# Editing a helical minibinder against a YhcH/YjgK/YiaL family protein

A methionine sits on a strand of our target, a YhcH/YjgK/YiaL family protein from Enterobacterales, offering a greasy foothold among charged neighbors. An 84-residue minibinder lays its second helix across it, with its third helix alongside. Every structure and outcome here is computed, not measured.

Target sequence: MITGHIDHLAQAGLAQPLYDAIVQALAHNPAQKAPDSYTLDGERLFMNVMTLTTQPPDEKKAELHRAYIDIQLLLEGQETIHYGVAESARELEEWHPEQDYQLCRAIHNPQTLHLEAGMFAIFMPGEPHKPGCHDTLRSPLKKVVIKLHREALFPVC

Starting binder: DEAARAYRNSPAGRAMRRLLERLAREGADPETIGEVRERAIRLLAEAAGRPLSPEEERALERVGEYVETRDPKILRELIEYLNR

Predicted starting complex, target first:
Amino acid sequence: MITGHIDHLAQAGLAQPLYDAIVQALAHNPAQKAPDSYTLDGERLFMNVMTLTTQPPDEKKAELHRAYIDIQLLLEGQETIHYGVAESARELEEWHPEQDYQLCRAIHNPQTLHLEAGMFAIFMPGEPHKPGCHDTLRSPLKKVVIKLHREALFPVC
Amino acid sequence: DEAARAYRNSPAGRAMRRLLERLAREGADPETIGEVRERAIRLLAEAAGRPLSPEEERALERVGEYVETRDPKILRELIEYLNR
């Protein structure tokens, strides 16, 4: 997991494919786009613009991915994300290959991240995360979830 | 019928299914789900190069009902319709 702010993107020390994915997404002005899925580079890079109302953490399940790196960039509002390191997912549910996700009902030694507009969080394949949470009150948010195929960072030999 | 199957298997159709699944998992508002489902129905007709069918017009009416009532049964019906 890596976190930072787009105003200081170079200071996050990102590997070039991660930096380029965020720059490409920002060039499409996701803050001005309607909720939809937008292709940036075939199936290697796409982004989902979303609006939602945050929920208590106990009303949600965590998720993890296998094929895509998950870059969550908050555009408006506030978001709390509970997450864990690789292999910390517990009580795993069915794997969904067509949508590249698996749910889990618990995270071992969970960590908490508080996002404000302009902040991002990057979750690698196998890192469980529970986004869309609040601390106190349900509130609206807008975010873009940038999906980068793992081969951009972890090529198969 | 053939148009629906072709759309679902296209890159655009797969992206739309991924988005709808993510919206459901994250508890998106019915208005947002309704907007995306309406777009999915209209894109199907556009890809087929034809006006909305009577079934597609009925599905749009059910989307409006879902947004108004927030009834999860209506959402489940819409999911089954698009997966045919």

That methionine is target M50, covered by binder R22, L23 and E26. Each variant is built on the template, meaning the best design so far. Target residues are labelled as such, and all others belong to the binder.

## Variant 1: P11F/E26Q

What do a new ring and one less acid do to helix 2?

Result: P11F/E26Q underperforms in silico. P11 has no steady contact, whereas E26 rests against target M50 and L52 and pairs with target K143. Losing that charge may hurt, but the variant cannot be placed reliably enough to tell.

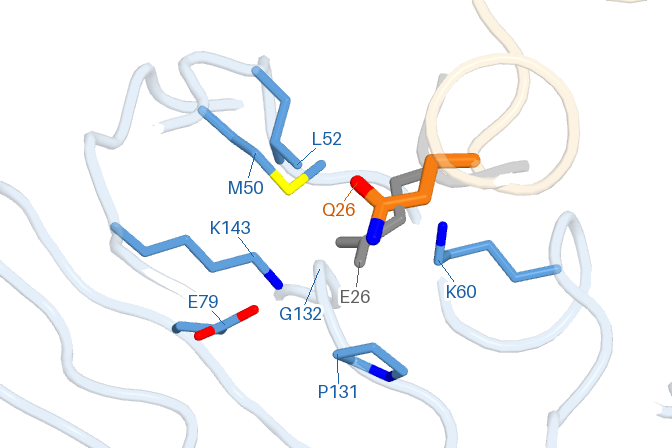
E26Q near target M50, L52 and K143, with the old side chain gray, the new one orange and target residues blue. The close-ups each come from a single predicted structure, whose polar contacts are dashed; the description keeps to bonds found in a majority of the models.

## Variant 2: M16R/R37L

What if helix 2 gains an arginine and helix 3 loses one?

Result: M16R/R37L is far superior by the score and becomes the template. M16 only grazes target D36, while R16 forms a salt bridge with it. Position 37 has no steady contact either way, so the new charge pair is the likelier cause, though it is not isolated. Elsewhere, E26 gains a bridge to target K60, while R22 and R25 lose bridges to target D70 and E63, respectively.

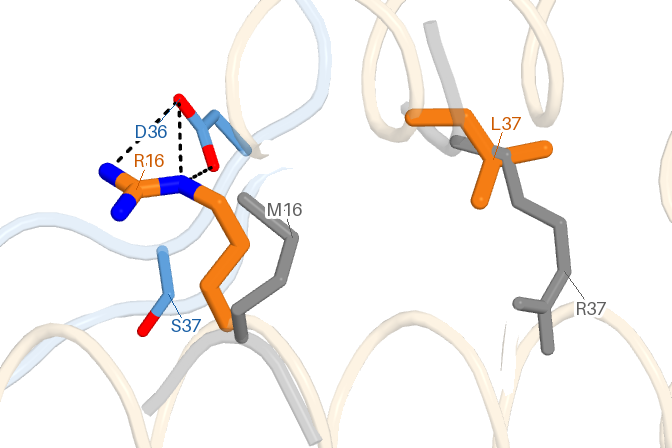
M16R/R37L with target D36 and S37.

## Variant 3: E21R/A28F/I41L

How does a charge reversal fare alongside two hydrophobic edits?

Result: E21R/A28F/I41L underperforms badly in silico. In the template, E21 hydrogen-bonds to target Q99, loop residue A28 skims target T51 and L52, and I41 has no lasting contact. With no dependable model of the new complex, the cause stays open.

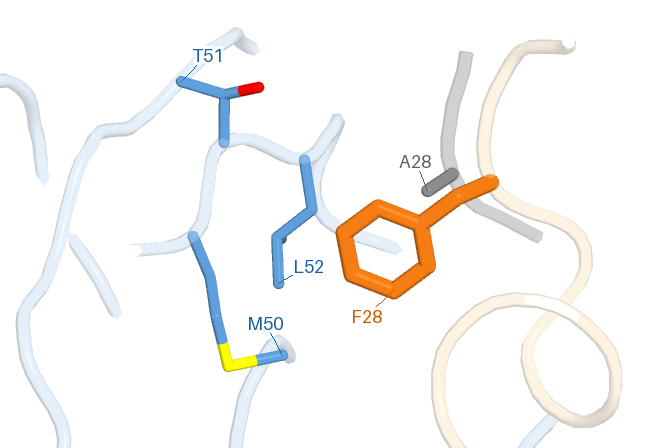
A28F beside target M50, T51 and L52.

## Variant 4: P11F/R18Q

What happens when phenylalanine at 11 comes with glutamine at 18?

Result: P11F/R18Q outperforms the template in silico, and both edits carry forward. P11 touches only target E43, but F11 also reaches target F46, a plausible gain from aromatic packing. Q18 keeps the contact with target Q99, though in this model it lacks arginine's hydrogen bond to the target's E98 backbone.

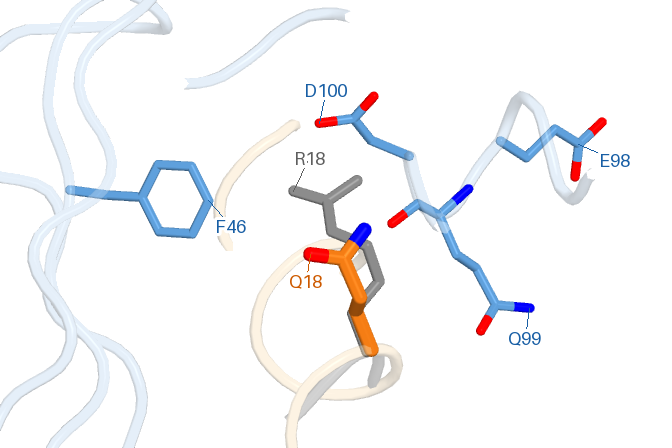
R18Q near target E98 and Q99.

## Variant 5: Q18R/P72E/Y81F

Does it matter if arginine returns at 18, with two edits in helix 5?

Result: Q18R/P72E/Y81F is about level by the score, so the template stays. R18 regains the backbone hydrogen bond to target E98, while positions 72 and 81 have no steady target contacts. The bond seems to add little, which points to F11 as the source of the previous gain.

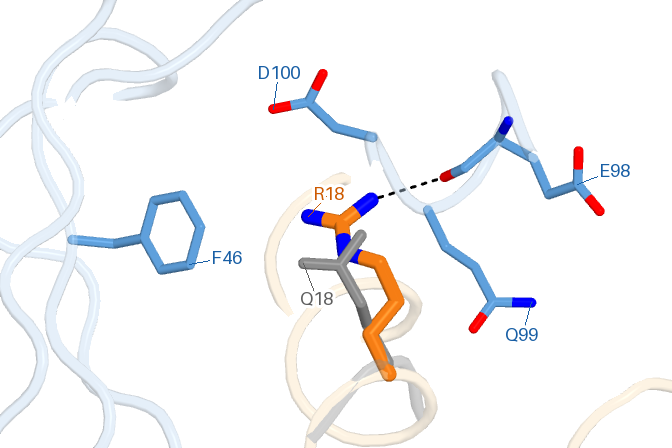
Q18R near target E98 and Q99.

## Variant 6: F11R/Q18L/T32Q

What comes of changing three contact residues at once?

Result: By the score, F11R/Q18L/T32Q is far inferior. R11 adds hydrogen bonds to target T39 and G42, L18 reaches target Y101, and Q32 adds a bond to the target's T51 backbone. However, L23 leaves target M50 and V36 leaves target P35. The new polar bonds may not repay the cost of shedding water and disturbing the packing.

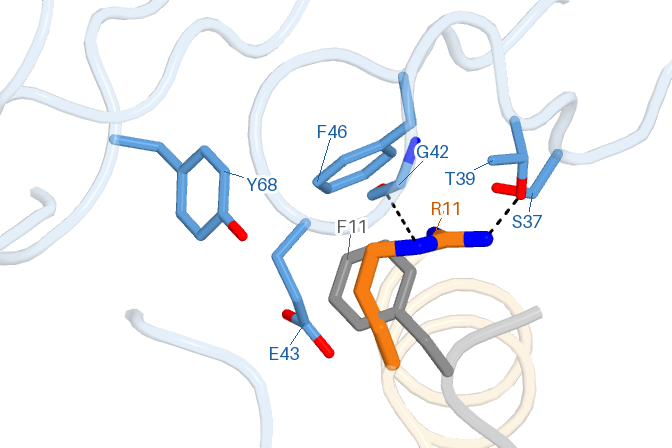
F11R among target T39, G42, E43 and F46.

## Variant 7: G13A/L43A/P72E

And what comes of changing three residues with no steady target contact?

Result: G13A/L43A/P72E is superior by the score and takes over as the template. None of the new side chains engages the target, and V36 even loses its contact with target P35, so the contacts do not explain the gain. Alanine favors helices more than glycine does, so A13 might steady helix 2.

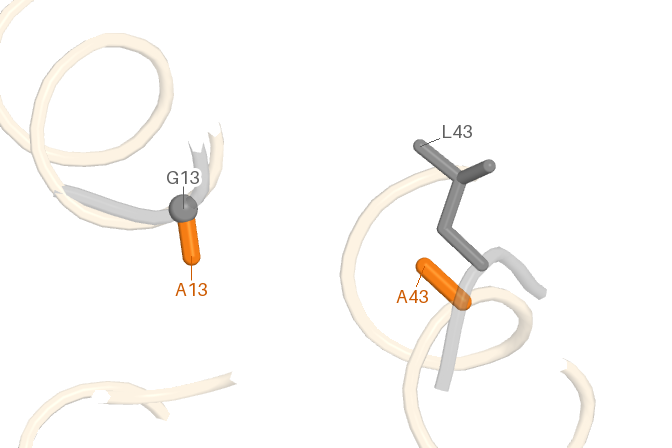
G13A and L43A, with no target residue near enough to draw.

## Variant 8: A15P/R22K/A28F

How do proline, lysine and phenylalanine fare together?

Result: A15P/R22K/A28F underperforms by a wide margin in silico. P15 still touches target F46, and K22 keeps the bridge to target E63. F28 settles against target L52 as E26 loses that contact, while L23 parts from target M50 and T32 loses its bond to target T51. Proline may distort the helix, or the ring may crowd its neighbors.

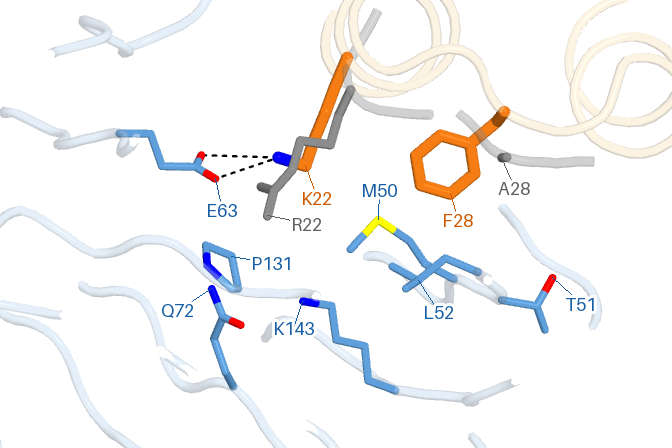
R22K and A28F near target M50, L52 and E63.

## Variant 9: R16W/R39N

What if tryptophan and asparagine replace two arginines?

Result: R16W/R39N is far inferior by the score. In the template, R16 and R39 both form salt bridges with target D36. The variant has no trustworthy placement, but neutral side chains cannot supply those charge pairs, a likely reason for the drop.

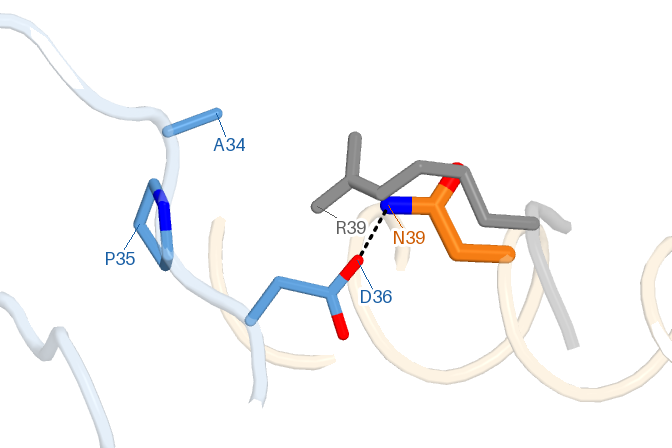
R39N beside target A34, P35 and D36.

## Variant 10: R14Q/L19R

What does moving a positive charge along helix 2 do?

Result: In silico, R14Q/L19R underperforms severely. R14 pairs with target E43, and L19 nestles among target D36, S37, N48 and M50. The new binding mode is uncertain, so a lost bridge and a charge forced into leucine's niche are both only possible causes.

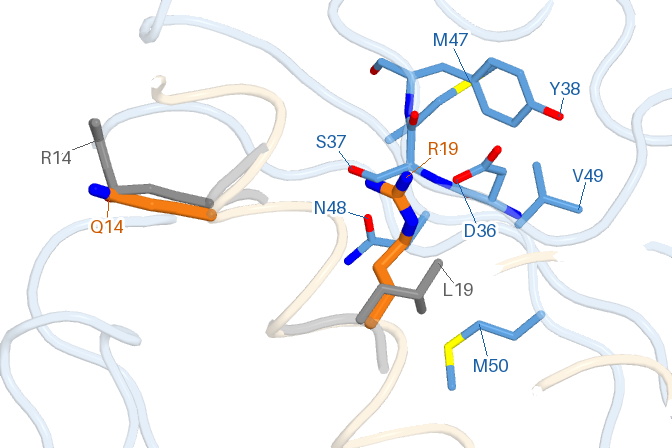
L19R/R14Q laid onto the template's pose, near target D36, S37, N48 and M50.

## Variant 11: L19I/R22A

How does the design respond to isoleucine at 19 and alanine at 22?

Result: L19I/R22A roughly matches the template in silico and is not adopted. I19 touches the same target residues as leucine. A22 gives up the bridge to target E63 and most contact with target M50, but also removes a positive charge near target K143. Those effects may offset each other.

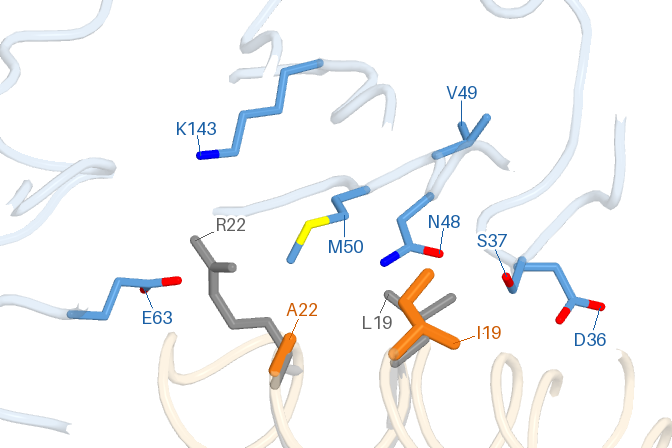
L19I/R22A with target N48, M50, E63 and K143.

## Variant 12: A15R/A28F

What happens when two alanines grow?

Result: A15R/A28F proves far inferior by the score. R15 retains alanine's contact with target F46. As in variant 8, F28 leans on target L52 while L23 and E26 lose their packing against target M50 and L52. The repeat suggests that the ring acts as a wedge, although position 15 changes both times.

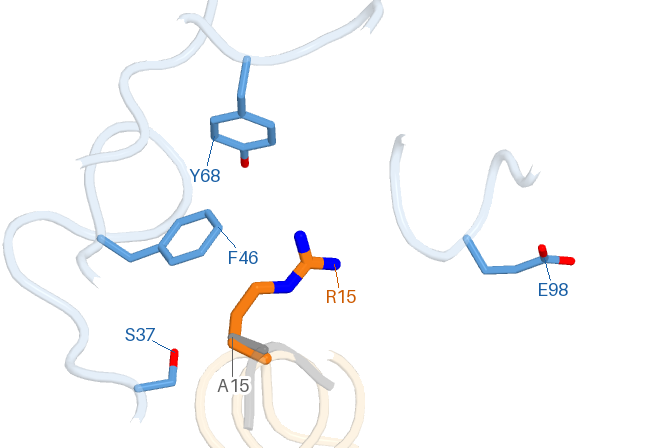
A15R near target S37, F46 and Y68.

## Variant 13: Q18R/R22S

What about arginine at 18 with serine at 22?

Result: Q18R/R22S is essentially tied by the score, leaving the template in place. Q18 now makes the backbone bond to target E98 itself, so R18 offers the same contacts. S22 merely brushes target M50, again suggesting that R22's bridge to target E63 is dispensable.

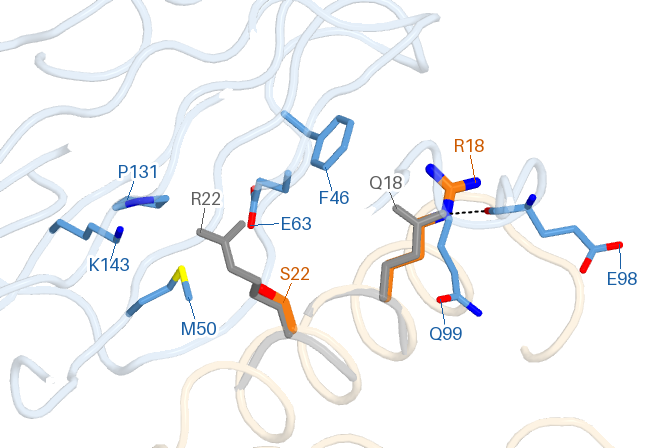
Q18R/R22S with target M50, E63, E98 and Q99.

## Variant 14: Q18S/L19K/R22N

How do serine, lysine and asparagine suit the middle of helix 2?

Result: Q18S/L19K/R22N underperforms heavily in silico. S18 loses the bond to target E98, and N22 the bridge to target E63. K19 bonds to the target's V49 backbone but lacks leucine's contact with target M50. Since positions 18 and 22 tolerate other edits, a partly buried charge at 19 is the leading suspect.

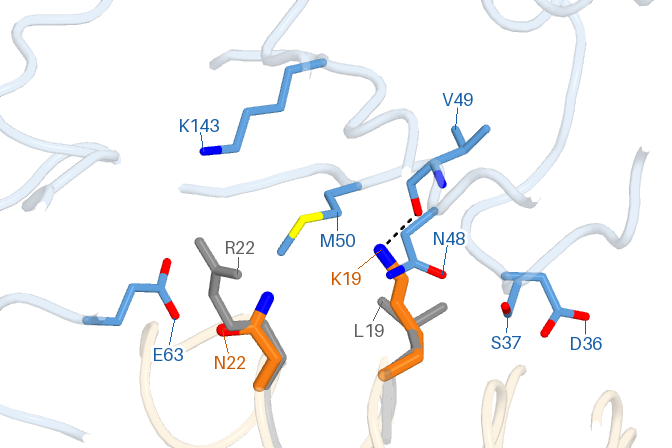
L19K and R22N near target V49, M50 and E63.

## Variant 15: R16M/E26Q

What follows from removing one charge of each sign?

Result: The score rates R16M/E26Q far inferior. M16 hardly reaches target D36, so that salt bridge disappears. Q26 stays against target L52 but trades the bridge to target K60 for a hydrogen bond to target E63. Either loss could matter, in keeping with variants 1 and 2.

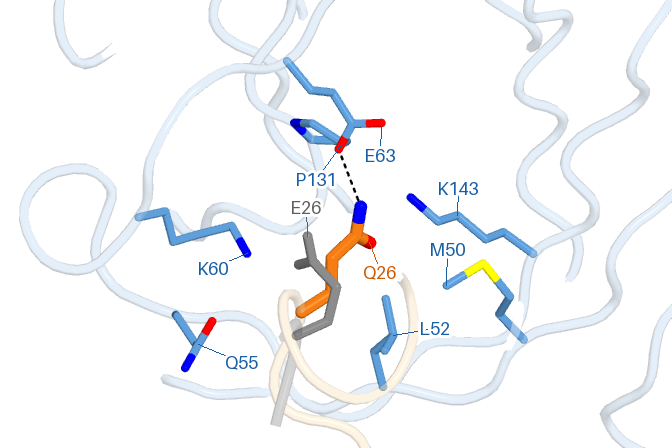
E26Q beside target L52, K60 and E63.

## Variant 16: R16N/T32S

How do smaller polar residues do at 16 and 32?

Result: R16N/T32S underperforms sharply in silico. S32 keeps the hydrogen bond to target T51 but, lacking threonine's methyl, loses contact with target P35. N16 is short and neutral, and only skims target D36. Every variant that removes R16 falls far, which implicates its salt bridge.

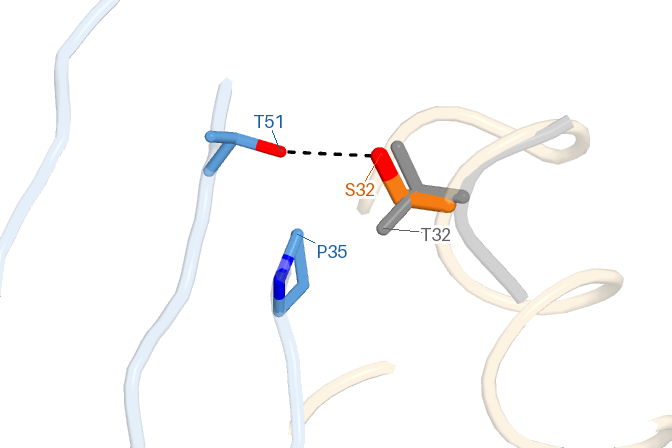
T32S with target P35 and T51.

## Variant 17: F11N/R22W

What if position 11 loses a ring and position 22 gains an indole?

Result: F11N/R22W is inferior by the score. W22 spreads over target M50, L52 and K143 and hydrogen-bonds to target E63, but L23 loses target M50. N11 gives up target F46 and bonds to target E43, whose bridge with R14 disappears. The new packing apparently does not cover these losses.

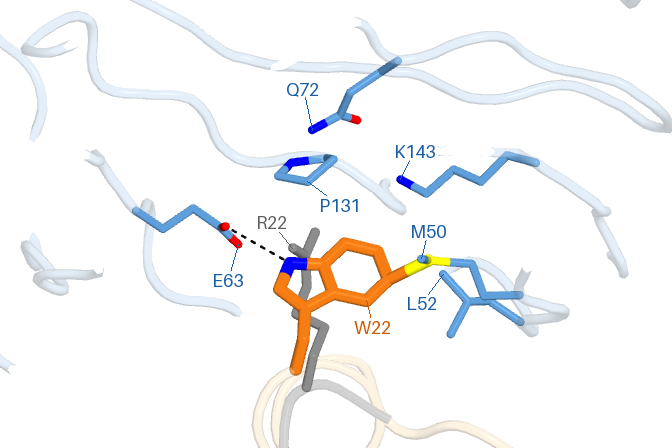
R22W among target M50, L52, E63 and K143.

## The resulting design

The best design is variant 7, which carries P11F/G13A/M16R/R18Q/R37L/L43A/P72E and far outperforms the start in silico.

Final sequence: DEAARAYRNSFAARARRQLLERLAREGADPETIGEVLERAIRALAEAAGRPLSPEEERALERVGEYVETRDEKILRELIEYLNR

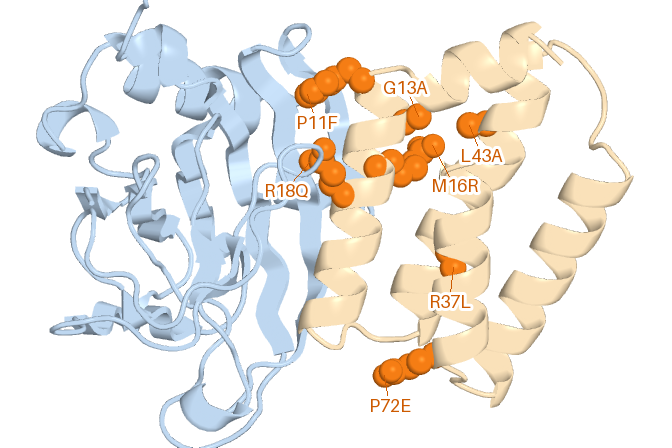
The whole final complex, with the target pale blue, the binder pale orange and side chains that differ from the start as orange spheres.

## What this target wants

The predictions favor a hydrophobic strip along helix 2: phenylalanine at 11 and alanine at 15 against target F46, then leucine or isoleucine at 19 and leucine at 23 against target M50.

Around that strip they favor complementary charges. The best-supported is R16, which joins R39 at target D36, while R14 meets target E43 and E26 meets target K60. Threonine at 32 offers both packing against target P35 and a hydrogen bond to target T51. Position 18 accepts glutamine or arginine, and 22 accepts arginine, alanine or serine.

Because the edits come in groups, these preferences are inferences. For predicted binding, the things to avoid are a positive charge at 19, a bulky ring at 28, proline or arginine at 15, and neutral replacements for R16 or E26.